# Designing a minibinder against a YlxR domain-containing protein

The site on this YlxR domain-containing protein from Actinomycetes poses a mixed chemical problem: flexible, positively charged arginines surround an exposed strand edge and nonpolar patches. A binder must cover the nonpolar surface without stranding polar groups away from water or a partner. All structures and binding effects described here are computed, and none comes from experiment.

Target sequence: MRITVVEGVCAPDPRGSLPGRGAYLHPEPACLDLAVRRRAFPRAFRLQGTLDTQALREWVEARADSAAAS

Starting binder sequence: QSFVDKQLDEIDKKYGKKVNIEIVVLEGPEKYIDEYVEDISKYKRENRLIIVIDDDEESGKRLAEKLVKKLPVKVIVINEKYGSPYIFLN

Backbone model:
Amino acid sequence: MRITVVEGVCAPDPRGSLPGRGAYLHPEPACLDLAVRRRAFPRAFRLQGTLDTQALREWVEARADSAAAS
Amino acid sequence: QSFVDKQLDEIDKKYGKKVNIEIVVLEGPEKYIDEYVEDISKYKRENRLIIVIDDDEESGKRLAEKLVKKLPVKVIVINEKYGSPYIFLN
């Protein structure tokens, strides 16, 4: 899944249509956990400090819950 | 400054105005190489330079090899265990 950053917030870009630099992550909670723990997003986007990943996490977890409920 | 950060800075300086740089965050209990290839291939984005940051010896290279066979892209694999980045072209 493609991810971009808007004003310090990591945003899901599942259609791949948002402008700017993107990052690709497999949209599983375990993959997101490792990426956050290893600070992969600040490094990938060349930004200082901590990025807000809450919206991205909610998206990934909602996807996982929907798949499990099926 | 880490090895990966130094390489990213150099790549940004060399290519940043010429191509759209996209980063593969290759994380997880299992490497999802085929899923990454499929996801990256389905997005209709042009003129991309793909950077793979990898902490395994072979997963980033395997991803890069599959990408360049499927897409007209340059892929650079950065791994701290390497002495320098590996560049993949079709």

The 90-residue binder pairs its first strand with the target's edge, flanked by its first and second helices. Each mutant is built from, and compared with, the best design so far. Residues belong to the binder unless identified as the target's.

## 1. Asp12Ala + Arg48Gln + Ile53Thr

Asp12, in the first helix, forms salt bridges with target Arg21 and Arg46. Arg48 hydrogen-bonds to target Tyr24, and Ile53 rests against target Arg43. The mutant is predicted to impair binding. No replacement holds a contact, and Asp5 also releases target Arg46, suggesting a cost in charge pairing.

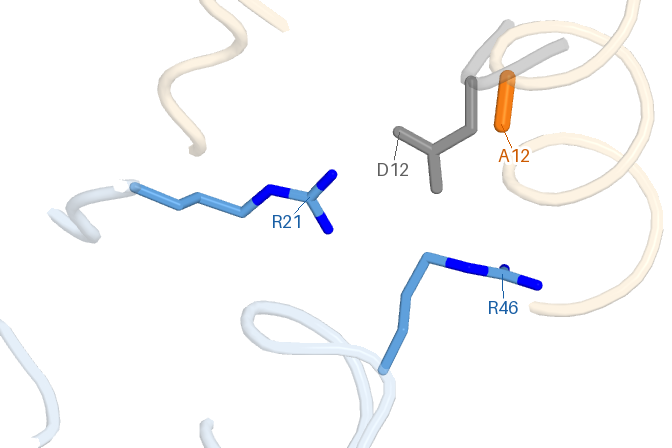
Asp12Ala near target Arg21 and Arg46, with the old side chain gray, the new one orange and target residues blue. The close-ups each come from a single predicted structure, whose polar contacts are dashed; the description keeps to bonds found in a majority of the models.

## 2. Ile21Asn + Tyr36Leu + Arg45Asp

Ile21 meets target Arg21, Tyr36 covers target Tyr24, Leu25 and His26, and Arg45 hydrogen-bonds to the backbone of target Gly16 and Leu18. Binding is predicted to weaken. Asn21 gains a backbone hydrogen bond, but Leu36 reaches only target Leu25. Asp45 disengages, probably because a carboxylate cannot donate hydrogen bonds to backbone carbonyls.

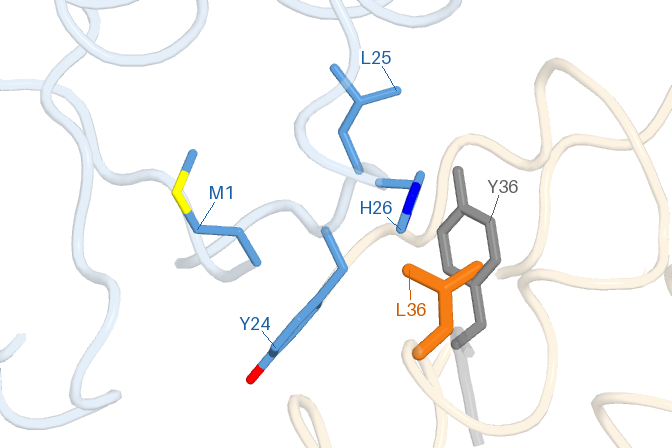
Tyr36Leu with target Met1, Tyr24, Leu25 and His26.

## 3. Val4Met + Glu27Gln + Arg45Tyr

Val4 touches target Arg43, while Arg45 grips the target's loop backbone. Glu27 lies against target Leu34 and Ala35 and pairs with target Arg38. These mutations are predicted to be damaging. Met4 loses contact, Gln27 retains only target Leu34, and Tyr45 merely grazes the surface. Val25 also loses its backbone bond, so looser strand pairing may contribute.

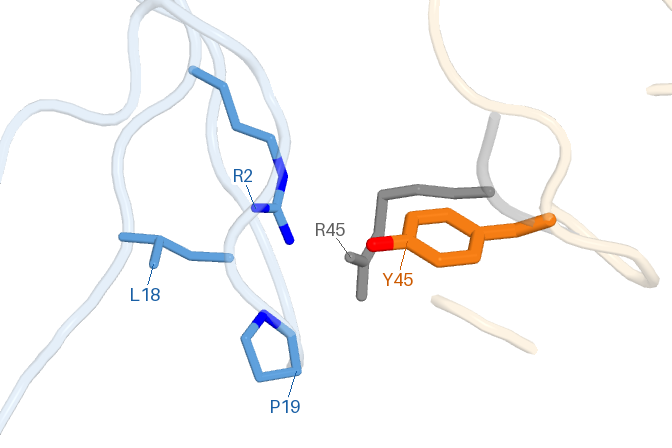
Arg45Tyr near target Arg2, Leu18 and Pro19, with the old binder superimposed on the new pose.

## 4. Asp5Phe + Leu8Val + Glu22Pro

Asp5 and Leu8 both engage target Arg46, and Leu8 also meets target Arg43. In the first strand, Glu22 bonds to target Arg2, Gly22 and Tyr24. The mutant is predicted to impair binding severely, and no reliable arrangement emerges. Proline lacks an amide hydrogen and may distort the strand, although the helix mutations could also be responsible.

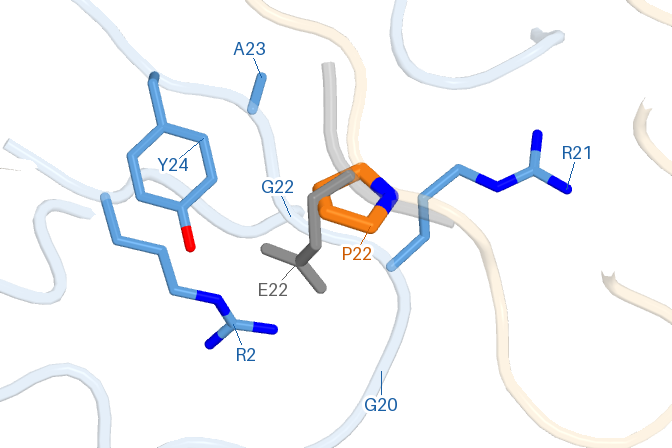
Glu22Pro beside target Arg2 and Gly20 through Tyr24.

## 5. Leu8Gln + Tyr32Phe + Tyr43Trp

Leu8 lies against target Arg43 and Arg46, Tyr32 against target His26 and Cys31, and Tyr43 across target Met1, Arg2, Tyr24 and the Pro14–Gly16 loop. Binding is predicted to weaken sharply. The binder's placement is too uncertain for contacts to explain why.

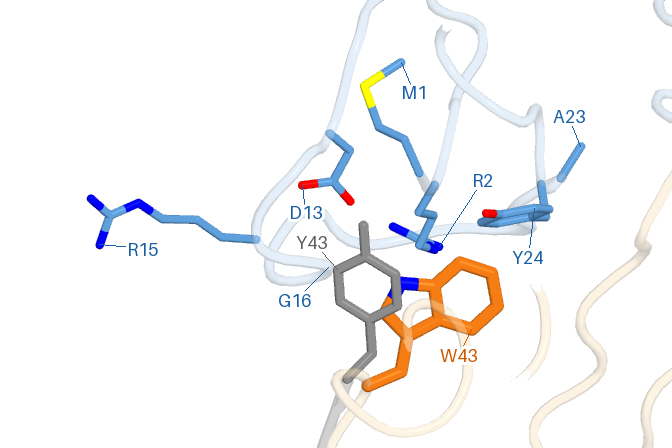
Tyr43Trp among target Met1, Arg2, Arg15, Gly16 and Tyr24.

## 6. Val25Leu + Glu27Leu + Asp55Glu

Val25 pairs with the backbone of target Tyr24 and touches target Leu25 and Ala40. Glu27, beside target Leu34 and Ala35, shares target Arg38 with Asp55. This combination is predicted to improve binding and becomes the best design so far.

Binder Leu25 keeps the backbone bond and reaches target Phe41. Leu27 covers target Leu34 and Ala35, while Glu55 maintains a salt bridge to target Arg38. The likely benefit is better nonpolar coverage with that arginine still paired.

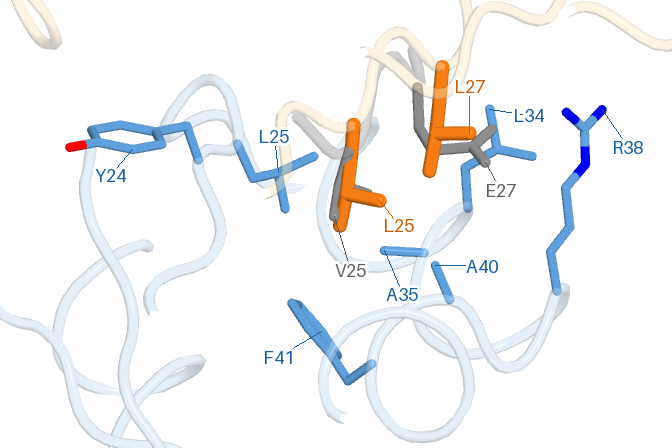
Val25Leu and Glu27Leu with target Tyr24, Leu34, Ala35, Arg38, Ala40 and Phe41.

## 7. Leu8Gly + Ile23Leu + Glu35Leu

Leu8 contacts target Arg43 and Arg46, and Glu35 skims target His26. Ile23 pairs with the backbone of target Gly22 and Tyr24 and covers target Ala23 and Ala44. The mutant is predicted to be highly damaging. Positions 23 and 35 keep similar contacts, but Gly8 makes none and Asp5 releases target Arg46. Glycine probably both removes packing and loosens the helix.

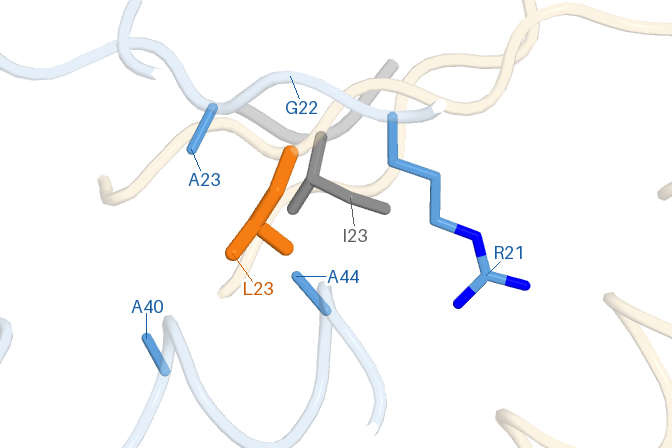
Ile23Leu with target Gly22, Ala23 and Ala44.

## 8. Leu8Ala + Tyr32Asn + Glu55Arg

Leu8 sits against target Arg43 and Arg46, Tyr32 meets target His26, and Glu55 pairs with target Arg38. The changes are predicted to weaken binding greatly. Ala8 and Asn32 make only marginal contact, and Arg55 brings positive charge near target Arg38. Lost packing and repulsion plausibly outweigh a new salt bridge from Glu80 to that arginine.

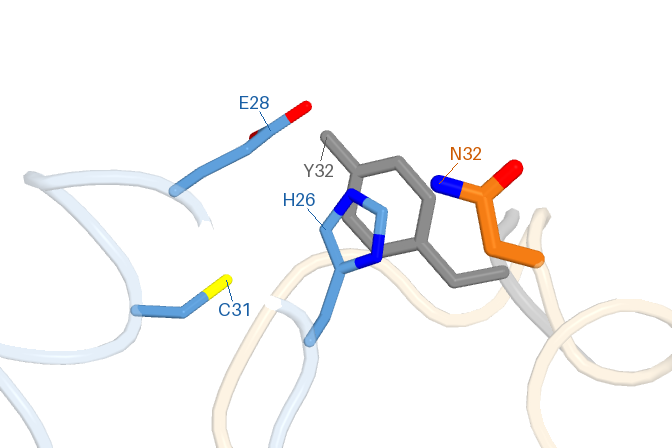
Tyr32Asn near target His26, Glu28 and Cys31.

## 9. Leu8Pro + Ile23Leu + Lys42Arg

Leu8 touches target Arg43 and Arg46, Ile23 pairs with the target strand, and Lys42 brushes target Pro14. Binding is predicted to be severely impaired. Leu23 stays paired and Arg42 remains peripheral, but Pro8 scarcely reaches the target. Asp5 and Asp9 lose their salt bridges, consistent with proline disturbing the first helix.

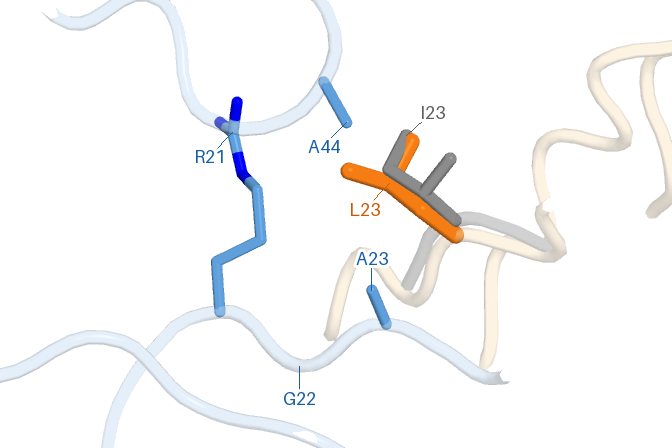
Ile23Leu beside target Arg21, Gly22, Ala23 and Ala44.

## 10. Glu35Ser + Ile40Val + Glu55Asp

Glu35 grazes target His26, Ile40 contacts target Tyr24, and Glu55 pairs with target Arg38. The mutant is predicted to be tolerated, with little change, and is not carried forward. Ser35 hydrogen-bonds to target His26, while Val40 and Asp55 preserve their predecessors' contacts. Either acid appears able to serve at position 55.

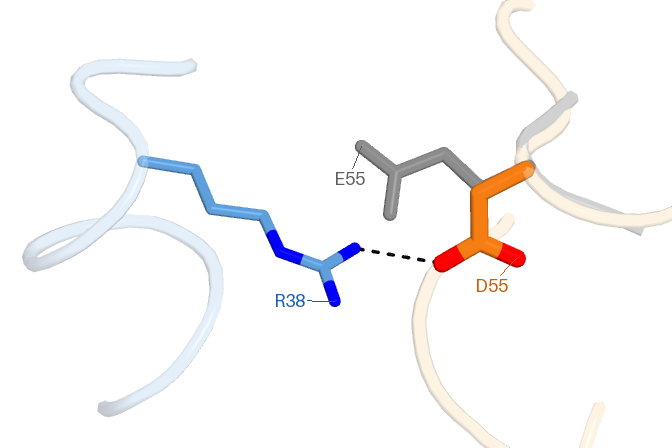
Glu55Asp with target Arg38.

## 11. Leu8Ile + Gly28Arg + Glu35Met

Leu8 contacts target Arg43 and Arg46, whereas Gly28 and Glu35 only skim target Leu34 and His26, respectively. The set is predicted to impair binding. Ile8 retains both partners, Arg28 reaches target Cys31, and Met35 meets target His26. However, Asp12 loses its salt bridge to target Arg46 and Ile23 leaves target Ala23, possibly offsetting these gains.

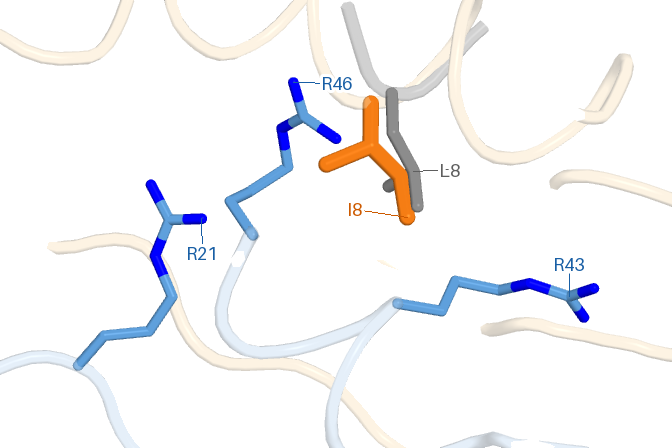
Leu8Ile with target Arg21, Arg43 and Arg46.

## 12. Asp5Phe + Leu25Met + Tyr32Asp

Asp5 pairs with target Arg43 and Arg46, binder Leu25 covers target Ala40 and Phe41, and Tyr32 meets target His26. Binding is predicted to weaken. Met25 keeps its predecessor's contacts and adds target Leu25. Phe5 touches target Arg43 but cannot form salt bridges, and Asp32 disengages, making these the likelier liabilities.

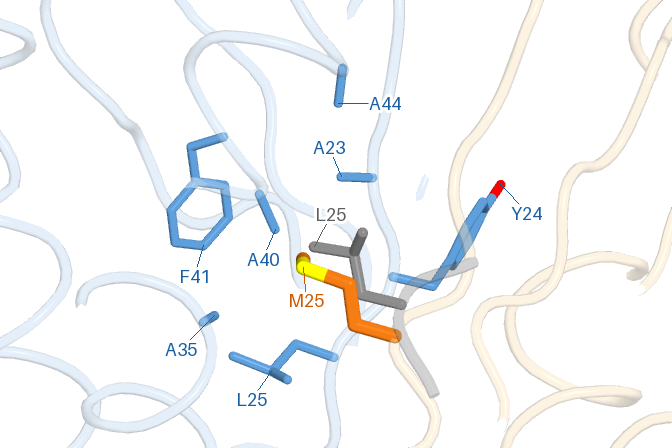
Leu25Met among target Tyr24, Leu25, Ala40 and Phe41.

## 13. Leu25Met + Leu27Ala + Glu35Ile

Binder Leu25 and Leu27 cover target Ala40, Phe41, Leu34 and Ala35, while Glu35 brushes target His26. This mutant is predicted to be very damaging. Met25 and Ile35 both make contact, but Ala27 trades target Ala35 for Cys31, and Asp5 releases target Arg46. Alanine may underfill the patch, though the contacts do not fully explain so large an effect.

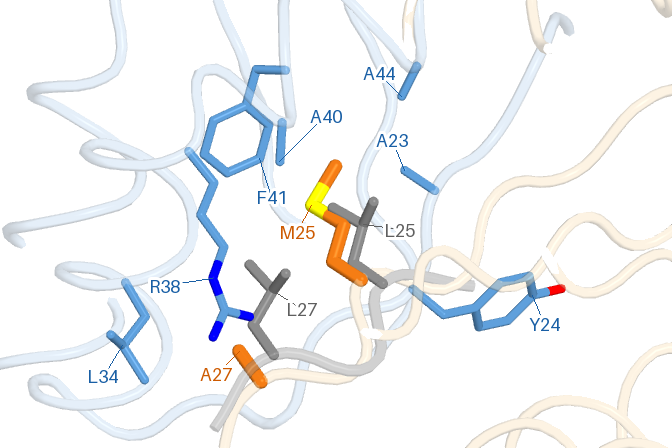
Leu25Met and Leu27Ala near target Tyr24, Leu34, Ala40 and Phe41.

## 14. Ile21Val + Leu27Tyr + Tyr36Val

Ile21 touches target Arg21, Leu27 covers target Leu34 and Ala35, and Tyr36 spans target Tyr24 through His26. Predicted binding is essentially unchanged, so the best design so far stands. Val21 keeps its contact. Tyr27 extends to target Arg38 and Ala40 and hydrogen-bonds to target Arg43, perhaps compensating for Val36, which no longer reaches the target.

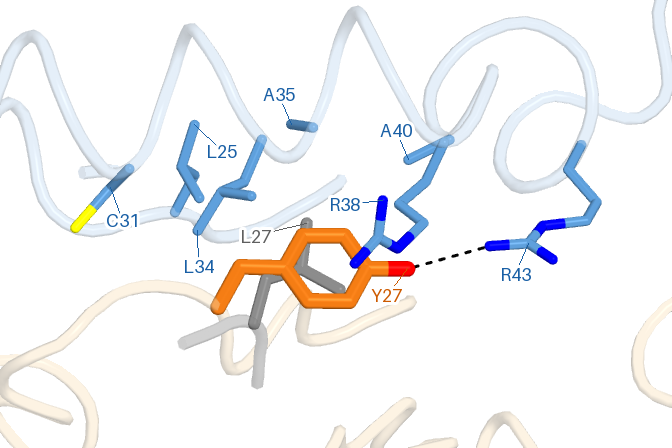
Leu27Tyr with target Leu34, Ala35, Arg38, Ala40 and Arg43.

## 15. Ile23Leu + Tyr36Met + Tyr43Trp

Ile23 covers target Ala23 and Ala44, Tyr36 spans target Tyr24 through His26, and Tyr43 lies along target Arg15 and Gly16. The mutant is predicted to impair binding. Trp43 adds a hydrogen bond to the target backbone, but Leu23 loses target Ala23 and Met36 loses target His26. Isoleucine's β-branched shape may suit the paired strand better than leucine's.

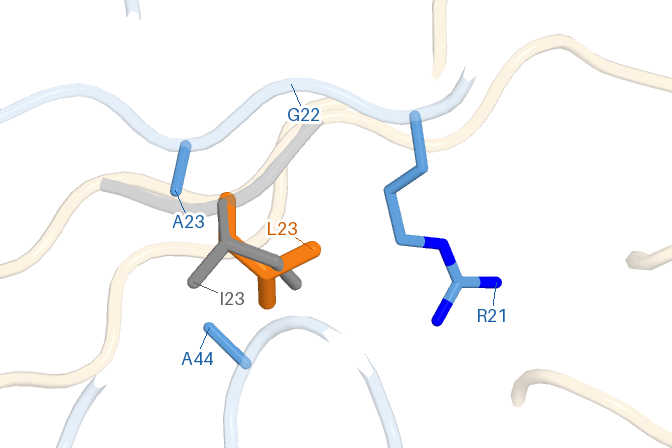
Ile23Leu near target Arg21, Gly22, Ala23 and Ala44.

## 16. Glu22Gln + Tyr36Leu + Ile40Val

Glu22 forms a salt bridge with target Arg2 and hydrogen bonds with target Gly22 and Tyr24. Tyr36 and Ile40 also contact target Tyr24. These mutations are predicted to strengthen binding, and all are carried forward.

Gln22 hydrogen-bonds to target Arg2 and to the backbone of target Gly20 and Gly22. Leu36 covers target Tyr24 and Leu25, and Val40 stays on target Tyr24. An amide, which both donates and accepts hydrogen bonds, may suit this backbone-lined spot, but no mutant isolates its effect.

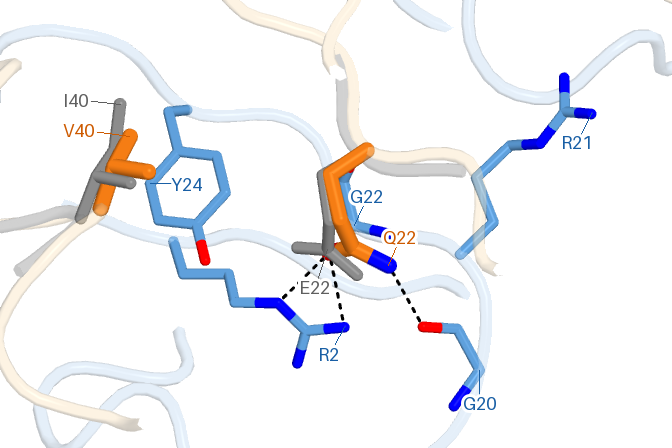
Glu22Gln and Ile40Val with target Arg2, Gly20, Gly22 and Tyr24.

## 17. Val4Gln + Asp12Trp + Val40Trp

Val4 touches target Arg43, Asp12 pairs with target Arg21 and Arg46, and Val40 meets target Tyr24. The mutant is predicted to weaken binding drastically, leaving the binder's position unresolved. Lost charge pairing and crowding by the tryptophans are plausible causes.

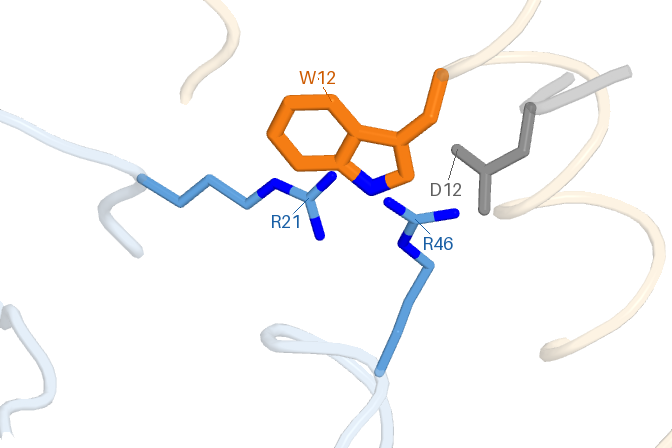
Asp12Trp near target Arg21 and Arg46.

## The final design and what the target favors

Mutant 16 is the best overall and is predicted to bind far better than the starting design, with a confidently modelled interface. It carries Glu22Gln + Val25Leu + Glu27Leu + Tyr36Leu + Ile40Val + Asp55Glu.

Final binder sequence: QSFVDKQLDEIDKKYGKKVNIQIVLLLGPEKYIDELVEDVSKYKRENRLIIVIDEDEESGKRLAEKLVKKLPVKVIVINEKYGSPYIFLN

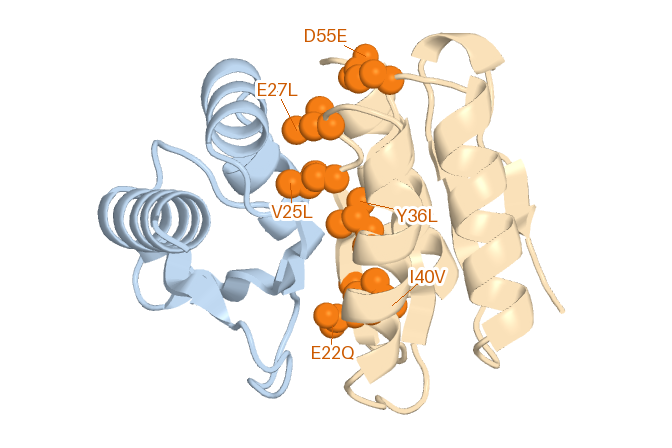
The final complex, with the target pale blue, the binder pale orange and side chains that differ from the start shown as orange spheres.

Because mutations came in groups, individual preferences remain inferences. The predictions favor a strand paired with target Gly22 and Tyr24, carrying glutamine at position 22, isoleucine at 23 and leucine at 25. Position 27 appears to need a sizeable hydrophobic or aromatic side chain over target Leu34 and Ala35. In the second helix, Tyr32 meets target His26, and moderate aliphatic side chains at 36 and 40 suffice around target Tyr24.

Around this core, the predictions favor acids at 5, 9 and 12 facing target Arg21, Arg43 and Arg46, an acid at 55 facing target Arg38, and Arg45 bonding to the target's loop backbone. Leucine at 8 appears especially useful, since every mutant replacing it is predicted to bind less well. They argue against proline or glycine in the first helix, proline in the paired strand, alanine at 27, positive charge at 55, and bulky residues in place of the acids that pair with target arginines.